The target is a PRELI/MSF1 domain-containing protein from Euteleosteomorpha.

Target sequence: MVKYFCNNTDIKSTWDHVVSAFWQRYPNPFSTHVLTEDVVYREVTADHQLLSRRLLMKTNRLPRWAERFFPTGMSRSVYIIEDSIVDPVNRTLTTYTWNLNHTTLMSVEERCVFQGSVEHPATTQLKREAWISSSIYGFSRPIQRSGELLLKL

Starting binder, a 92-residue minibinder: DDDDDDDDDEEFKEFLKRFFKFLKRFDEEFGFDDDFDFDDILDKLAKLFHFALYNPKEFKKYYNKLSKEEQELFDELMDMFIEFFYYAFIRV

The predicted pose of the binder on its target:
């Protein structure tokens, strides 16, 4: 079974600040759980969009009581691919992330859109969507990889 | 620290309340033990979780012998585990 999350929030920062913070190296004040990042690909398109792909490594913060749910020797690190598009004309930052390991436990695909506003320039709107599936017997469905069409780099 | 805890974990804290309330209900329905012991139920659930995840063909035989009500309760348990791991393990 695929679970879907959708959440909309307002960030009390300008879009320019949000984009600038997005490109600060990890760990940073906004993402303390991400320990390393490597830019794998970057391109400026003819339409003046910045396309990037990053490999992120984060640690989990499972409480001690939950450690028994992990197989012995399973890595505590999670590796995530992040595709991003900066569109300064439309003032959007779009990200698409998915985990590379622990996929038997679960596969998570997330899409985030950070939208700037001319009318309210001191804020940035964030829409976060997530598709979660697992190999657990019964109601797990295969993840639809076609949902990655947005970020065909 | 209040700044770190307040922003990062409120959704997770609310989820954990639902999760532990559900675990108590699950223990009552499956009749694992007369006395409720969180640590004991978590050990049993970890074994069941690993069975369902890593041996799905064998788990199917077990699952098919459950009543419809037991199957629905198990499905809810697995959904809660997946949601827990999303918040605690994967979410960036």
């Amino acid at each position: 079974m695929v679970k879907y999350f959708c959440n909309n929030t307002d960030i009390k920062s300008t879009w320019d600040h949000v984009v600038s913070a997005f490109w600060q190296r990890y760990p940073n004040p906004f993402s303390t759980h991400v320990l390393t990042e490597d830019v794998v690909y970057r391109e400026v398109t003819a339409d003046h969009q910045l396309l990037s792909r990053r490999l992120l490594m984060k640690t989990n913060r499972l409480p001690r009581w939950a450690e028994r749910f992990f197989p012995t020797g399973m890595s505590r690190s999670v590796y995530i691919i992040e595709d991003s598009i900066v569109d300064p004309v439309n003032r959007t930052l779009t990200t698409y992330t998915w985990n590379l390991n622990h996929t038997t436990l679960m596969s998570v695909e997330e899409r985030c859109v950070f939208q700037g506003s001319v009318e309210h320039p001191a804020t940035t709107q964030l829409k976060r969507e997530a598709w979660i599936s697992s190999s657990i017997y019964g109601f797990s469905r295969p993840i639809q990889r076609s949902g990655e069409l947005l970020l065909k780099l | 620290d209040d700044d770190d805890d307040d922003d990062d974990d409120e959704e997770f804290k609310e989820f954990l309340k639902r999760f532990f309330k559900f675990l108590k209900r699950f223990d009552e329905e499956f009749g694992f033990d007369d006395d409720f012991d969180f640590d004991d139920i978590l050990d049993k659930l970890a074994k069941l979780f690993h069975f369902a995840l890593y041996n799905p063909k064998e788990f199917k035989k077990y699952y098919n012998k459950l009543s419809k009500e037991e199957q629905e309760l198990f499905d809810e348990l697995m959904d809660m585990f997946i949601e827990f791991f999303y918040y605690a393990f994967i979410r960036v």

Every structure and every outcome discussed here is a computer prediction; nothing has been measured in the lab.

Start with D75, on the binder's helix 4, an acidic residue with no steady partner on the target. Take the mutation D75N, which keeps the size and removes the charge. Would the D75N mutant be preferred over the running best, for now the starting design, for engaging the target?

Result: No; neither is predicted to bind better, and the starting design stays the running best. D75 has no settled contact to lose, and N75 gains only a glancing one with the target's R141. A likely reading is that a side chain with so little hold on the target can change its charge at little cost.

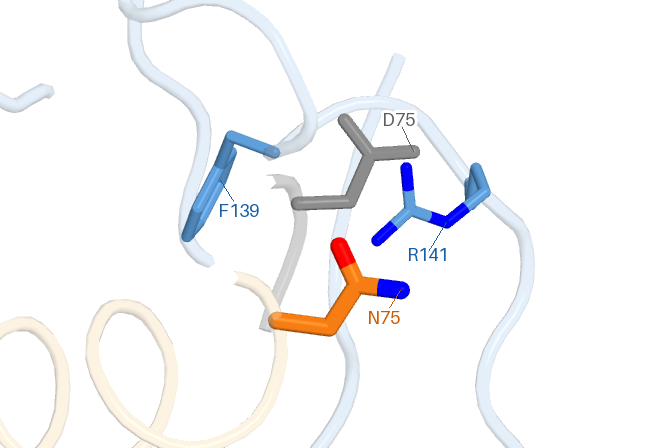
Close-up of D75N, old side chain gray and new one orange, with the target's F139 and R141 in blue. These views use one predicted model apiece and draw its polar contacts as dashes; the discussion ignores those that don't recur across predictions.

Now move to helix 2, where the binder's L45 rests against the target's F69. The mutation L45V keeps the side chain greasy but makes it shorter. Does L45V improve complementarity at the interface with the target?

Result: No, predicted binding is unchanged, and the running best stays as it is. L45 touches F69 before the mutation, and V45 touches F69 after it. Both side chains are apolar, so the smaller one probably does much the same job here.

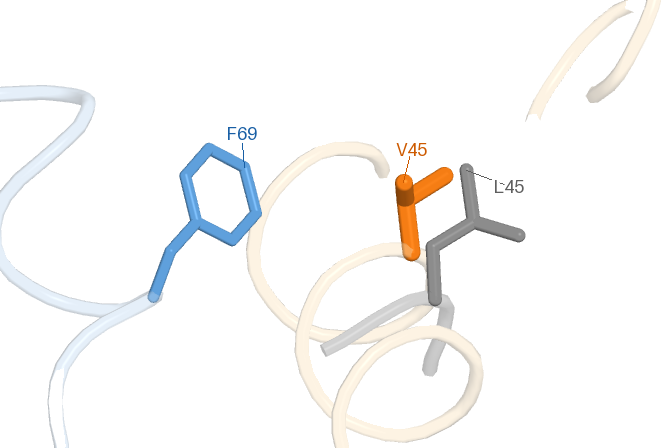
Close-up of L45V in the starting design, with the target's F69.

R91 sits in the loop after helix 4, near the binder's C-terminus. Its backbone hydrogen-bonds to the target's K58, while its side chain lies near R128, another positive charge. The mutation R91K swaps one basic residue for another. What happens to binding in the R91K mutant?

Result: It likely stays put, and the running best is kept. K91 holds the same backbone hydrogen bond to K58 and sits near the same like charge at R128. Some contacts shift elsewhere: the binder's Y54 loses P71 and T104, F85 loses L62, F84 gains F70 and F89 gains M74. With the charge conserved, it is reasonable to infer that the mutation changes little that matters at this position.

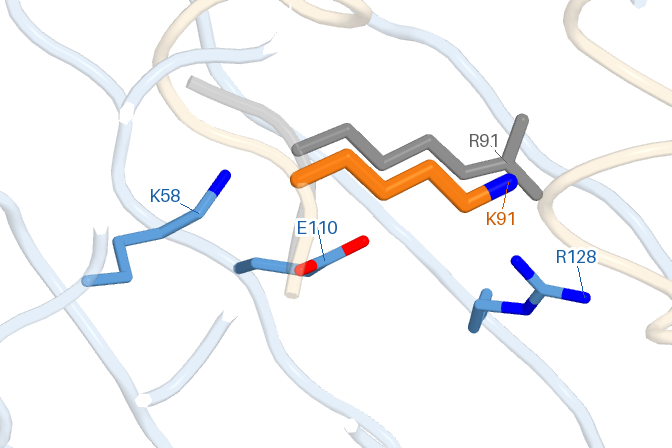
Close-up of R91K, with the target's K58, E110 and R128.

On helix 1, the binder's F20 lies against the target's W65, one aromatic ring beside another. The mutation F20D puts a small, negatively charged side chain there instead. What is the expected affinity change for the F20D mutant?

Result: None to speak of, by prediction, so F20 stays in the running best. The contact with W65 disappears, and D20 finds no steady partner. Elsewhere, the binder's Y63 picks up a hydrogen bond to R141, while L42 loses F69, Y54 loses P71 and F85 loses L62. Why so drastic a change costs so little is not obvious, but W65 still has other greasy binder neighbors, L16, F19, L42 and F84, and these may cover the loss.

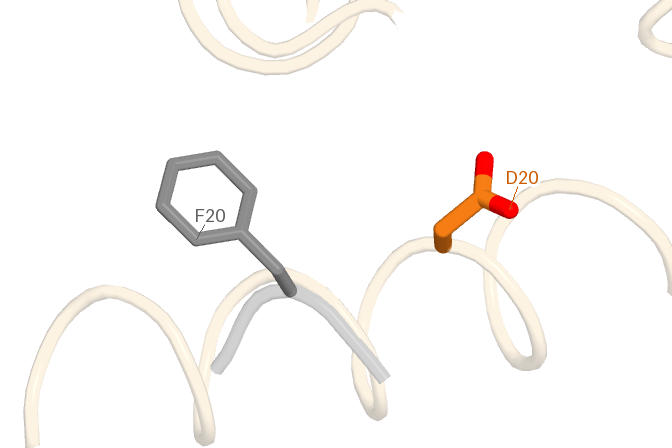
Close-up of F20D, with the old binder laid onto the new pose; no target residue is close enough to be drawn.

Stay at the same position and try a gentler change. The mutation F20L keeps the side chain apolar but gives up the aromatic ring. Would the F20L mutant be preferred over the running best for engaging the target?

Result: No; neither is predicted to bind better, and the running best is unchanged. L20 no longer reaches W65, and the neighboring F19 lets go of it too. L16, L42 and F84 still touch that tryptophan. Set beside F20D, this suggests that contact between position 20 and W65 is dispensable, whether the replacement is greasy or charged.

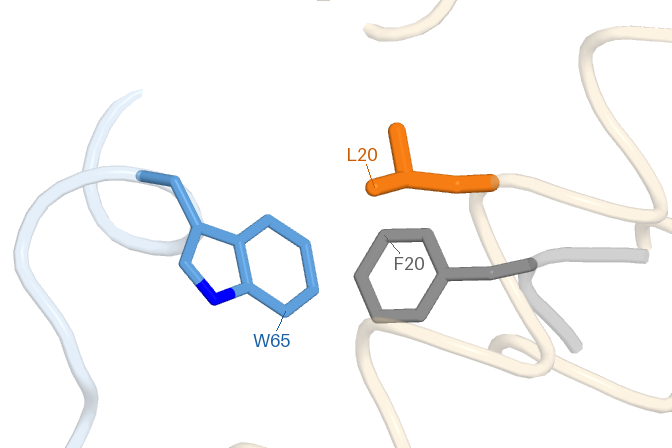
Close-up of F20L, with the target's W65.

Y86, on helix 4, is a busier residue. It touches the target's M106, V108, E110, A130 and I132, and it also hydrogen-bonds to E110. The mutation Y86M trades the aromatic ring and its hydroxyl for a flexible, apolar chain. Does Y86M improve complementarity at the interface with the target?

Result: No, predicted binding is unchanged, and Y86 remains in the running best. M86 keeps only M106 and I132, and the hydrogen bond to E110 is gone. There are trades elsewhere: the binder's H50 gains a hydrogen bond to the backbone of R68 and Y87 reaches L149, while F89 loses its backbone hydrogen bond to K58. The contact list alone would suggest a penalty. Perhaps methionine, being apolar, keeps enough of the greasy contact to make up for it.

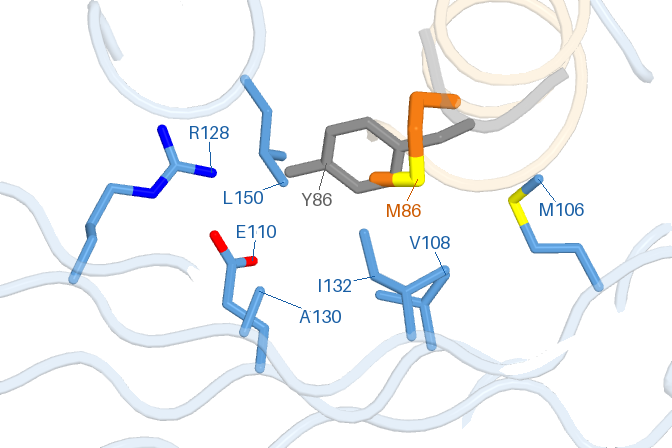
Close-up of Y86M, with the target's M106, V108, E110, R128, A130, I132 and L150.

Helix 3 offers F59, which lies against the target's Y137. The mutation F59T replaces a large aromatic side chain with a small, polar one. What happens to binding in the F59T mutant?

Result: It likely goes up, and F59T becomes the new running best. T59 leaves Y137 and touches F139 instead. Around it, the binder's D75 gains S140, D79 gains K3 and F89 gains R76, while F49 loses F69, F84 loses P63 and F85 loses L62. A bulky ring is apparently not needed at position 59, and a smaller residue may let the surroundings settle better, though the contacts do not prove it.

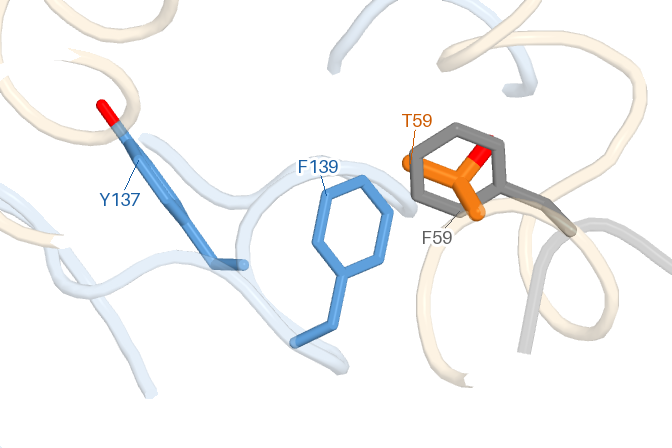
Close-up of F59T, with the target's Y137 and F139.

With T59 in place, look at F85 on helix 4. It sits among the target's F69, F70, L105 and M106, a thoroughly greasy neighborhood. The mutation F85L keeps the apolar character but gives up size and aromaticity. What is the expected affinity change for the F85L mutant?

Result: A decrease, by prediction, so F85 stays and the running best is unchanged. L85 still touches F70, L105 and M106 but loses F69. The simplest inference is that leucine is too small to fill the space that phenylalanine fills among these apolar residues.

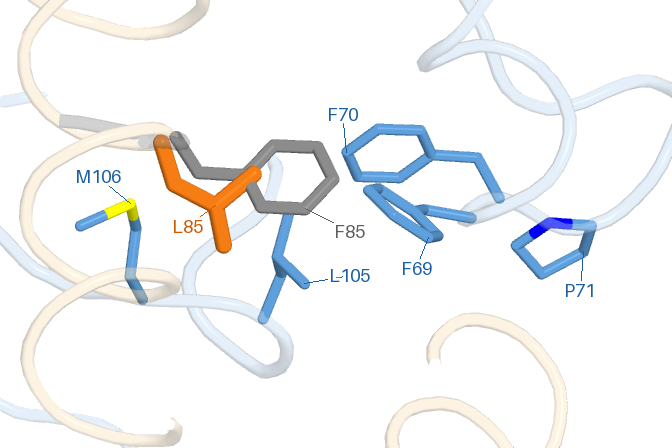
Close-up of F85L, with the target's F69, F70, P71, L105 and M106.

F74, toward the start of helix 4, rests on the target's F139. The mutation F74M again replaces a ring with a flexible apolar chain. Would the F74M mutant be preferred over the running best for engaging the target?

Result: No, the running best is predicted to bind better, and F74 is kept. M74 has no steady contact with the target. Nearby, D75 loses S140 and D79 loses K3, and farther along the helix I90 loses V78. L45 regains F69 and I82 gains I132, but these do not appear to compensate. Losing an aromatic partner for F139 is a plausible reason for the drop.

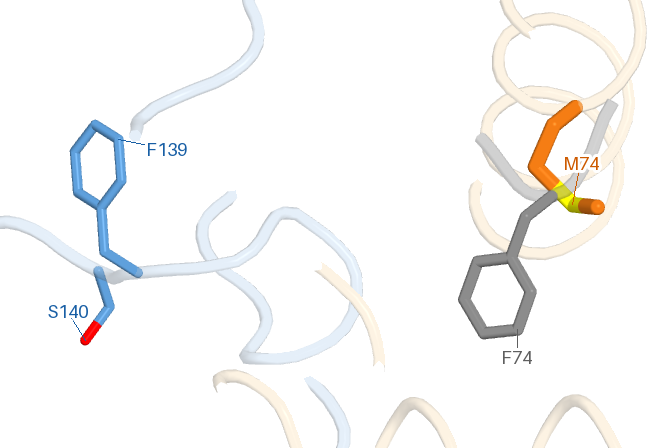
Close-up of F74M, with the target's F139 and S140.

Near the end of helix 4 comes F89. Its backbone hydrogen-bonds to the target's K58, and its side chain touches N60, F70, R76, V78, H102 and L105. The mutation F89P introduces a small, rigid residue. Does F89P improve complementarity at the interface with the target?

Result: No, predicted binding worsens, and by a large margin; F89 stays in the running best. The model no longer finds a placement for the binder that can be trusted, so there are no new contacts to compare. Proline fits poorly within a helix, which probably explains much of the damage.

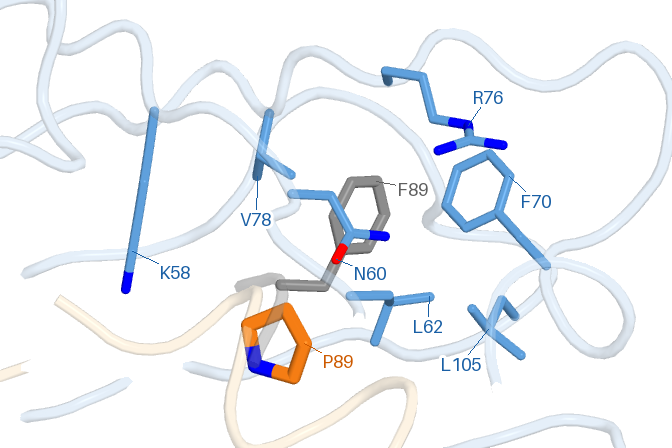
Close-up of F89P, with the target's K58, N60, L62, F70, R76, V78 and L105.

Return to helix 2 and to a mutation already seen, L45V, now made in the binder that carries T59. In this background L45 has no steady contact with the target. What happens to binding in the L45V mutant?

Result: It likely goes up, and the running best now carries both T59 and V45. V45 makes only slight contact with F69, and A52, one side of the same helix farther along, gains F139. In the starting design the same mutation made no predicted difference, so its value seems to depend on its surroundings. The contacts are too modest to explain the gain; a smaller side chain may simply fit better here.

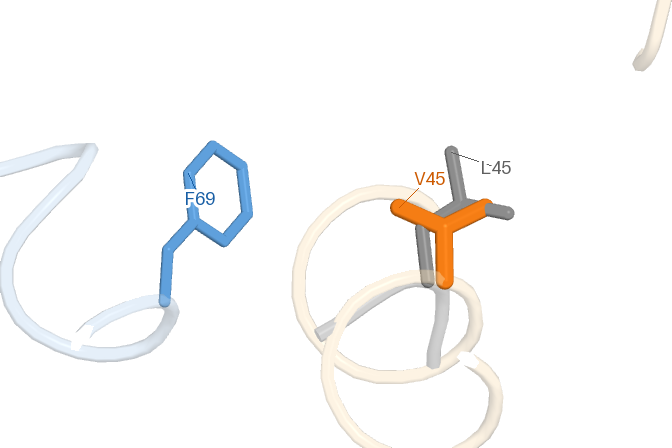
Close-up of L45V in the binder carrying T59, with the target's F69.

D39, also on helix 2, faces the target's R68. It forms a salt bridge with that arginine, and its backbone hydrogen-bonds to it as well. The mutation D39E keeps the negative charge on a slightly longer side chain. What is the expected affinity change for the D39E mutant?

Result: None to speak of, by prediction, and D39 stays in the running best. E39 keeps both the salt bridge and the backbone hydrogen bond to R68. The likely lesson is that either acid can answer this positive charge.

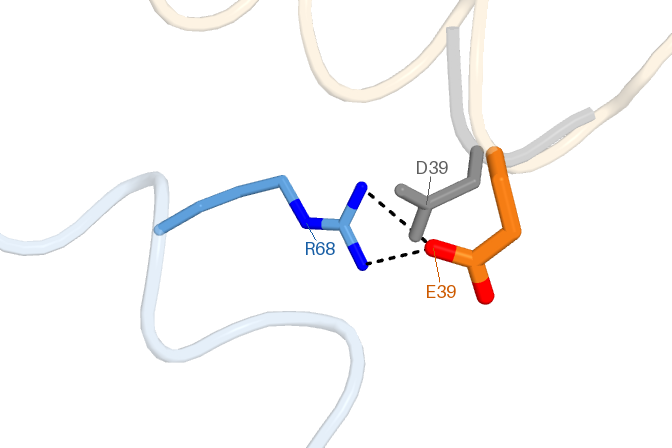
Close-up of D39E, with the target's R68.

Far from the center of the interface, in the binder's N-terminal loop, D6 just grazes the target's T32. The mutation D6A removes its charge and most of its side chain. Would the D6A mutant be preferred over the running best for engaging the target?

Result: No; neither is predicted to bind better, and the running best is unchanged. A6 has no steady contact with the target. Elsewhere D79 loses K3, I82 loses M106 and Y86 loses A130, yet the prediction hardly moves. D6 had little contact to give up, which may be why its removal is tolerated.

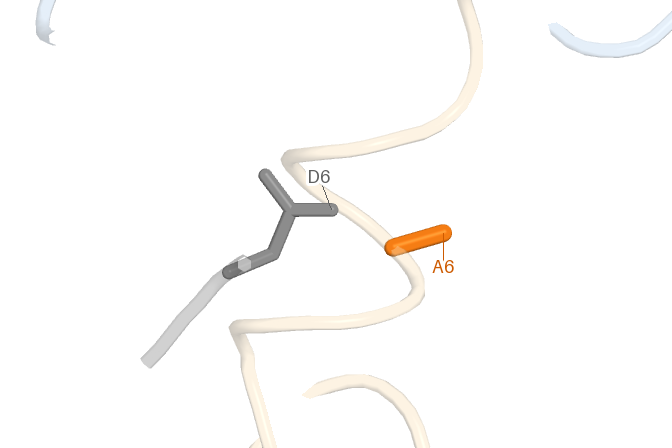
Close-up of D6A, with the old binder laid onto the new pose; no target residue is close enough to be drawn.

Back to position 89. In the running best, the backbone of F89 hydrogen-bonds to K58 and N60, and its side chain touches N60, F70, R76, V78 and H102. The mutation F89Q replaces the ring with a polar, uncharged side chain. Does F89Q improve complementarity at the interface with the target?

Result: Yes, predicted binding improves, and the running best now carries T59, V45 and Q89. This comes despite a shorter contact list: Q89 keeps the backbone hydrogen bond to K58 and its touch on N60, but loses the rest. On helix 2, L53 gains P71, Y54 gains a hydrogen bond to the backbone of T72, and A52 exchanges F139 for I136. Perhaps a polar side chain suits the polar N60 better than a ring does. Unlike proline, glutamine is also at home in a helix.

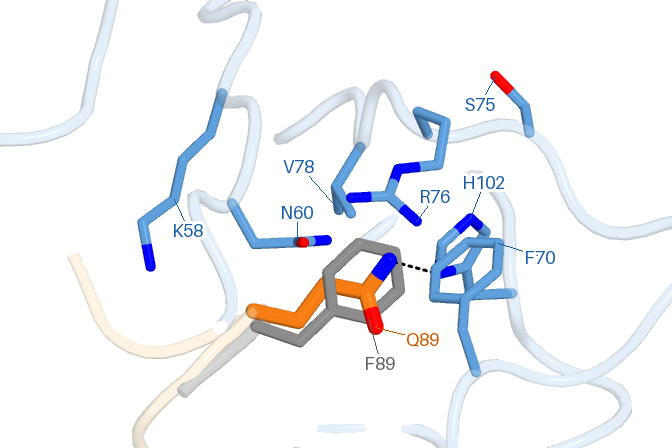
Close-up of F89Q, with the target's K58, N60, F70, S75, R76, V78 and H102.

That brings Y54 into view. On helix 2, it touches the target's P71 and its side chain hydrogen-bonds to the backbone of T72. The mutation Y54F removes just the hydroxyl and keeps the ring. What happens to binding in the Y54F mutant?

Result: It likely goes down, so Y54 is kept. F54 still touches P71, but the hydrogen bond to T72 is gone. A52 also loses I136, and T59 and K60 both lose Y137. Since the ring survives and the hydroxyl does not, the lost polar contact is the likeliest reason.

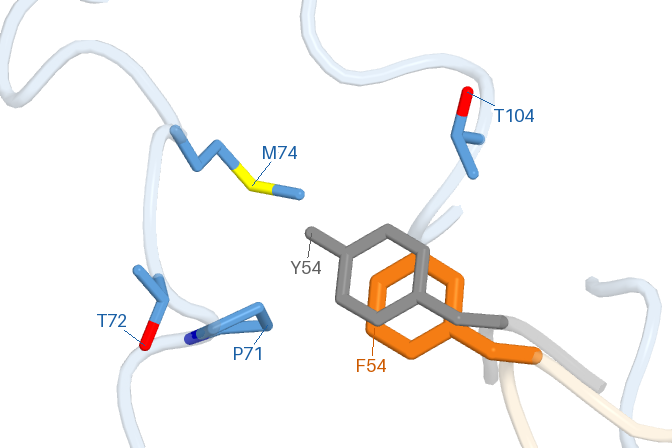
Close-up of Y54F, with the target's P71, T72, M74 and T104.

The last running best is therefore the overall best: the starting design with F59T, L45V and F89Q. It is predicted to bind far better than the start.

Final binder sequence: DDDDDDDDDEEFKEFLKRFFKFLKRFDEEFGFDDDFDFDDILDKVAKLFHFALYNPKETKKYYNKLSKEEQELFDELMDMFIEFFYYAQIRV

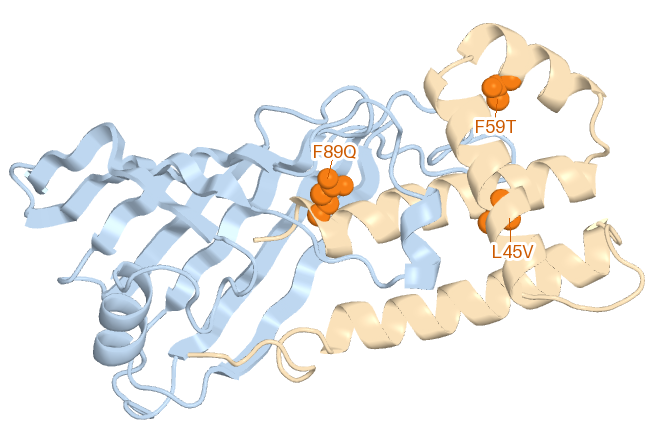
The whole final complex, target in pale blue and binder in pale orange, with the side chains that differ from the start shown as orange spheres.

So what does this target want from a binder? The predictions favor a greasy helix 4 set against the target's F69, F70, L105 and M106. F85 is the tested anchor there, and it should stay large and aromatic, since leucine falls short. I82 and I90 add apolar contacts in the final model, though neither was tested. At position 74 an aromatic ring is favored over methionine, near the target's Y137 to F139 stretch.

Helix 2 needs a different chemistry. Acids at 39 and 43 answer the target's R68; at 39 aspartate and glutamate look equivalent, while the loss of the charge was never tried. Position 54 favors tyrosine, with its ring on P71 and its hydroxyl available for the hydrogen bond to T72.

Bigger is not always better. Threonine is favored over phenylalanine at 59, and glutamine over phenylalanine at 89. Valine at 45 helps only once T59 is present, so that advice depends on context. Positions 6, 20, 75, 86 and 91 tolerated the changes tried, although those were judged in particular backgrounds and may not hold in others.

What should be avoided? Above all, proline at 89; then trimming F85, replacing the ring of F74 with methionine, or stripping the hydroxyl from Y54. And counting contacts is not enough: F89Q loses several and is still predicted to bind better.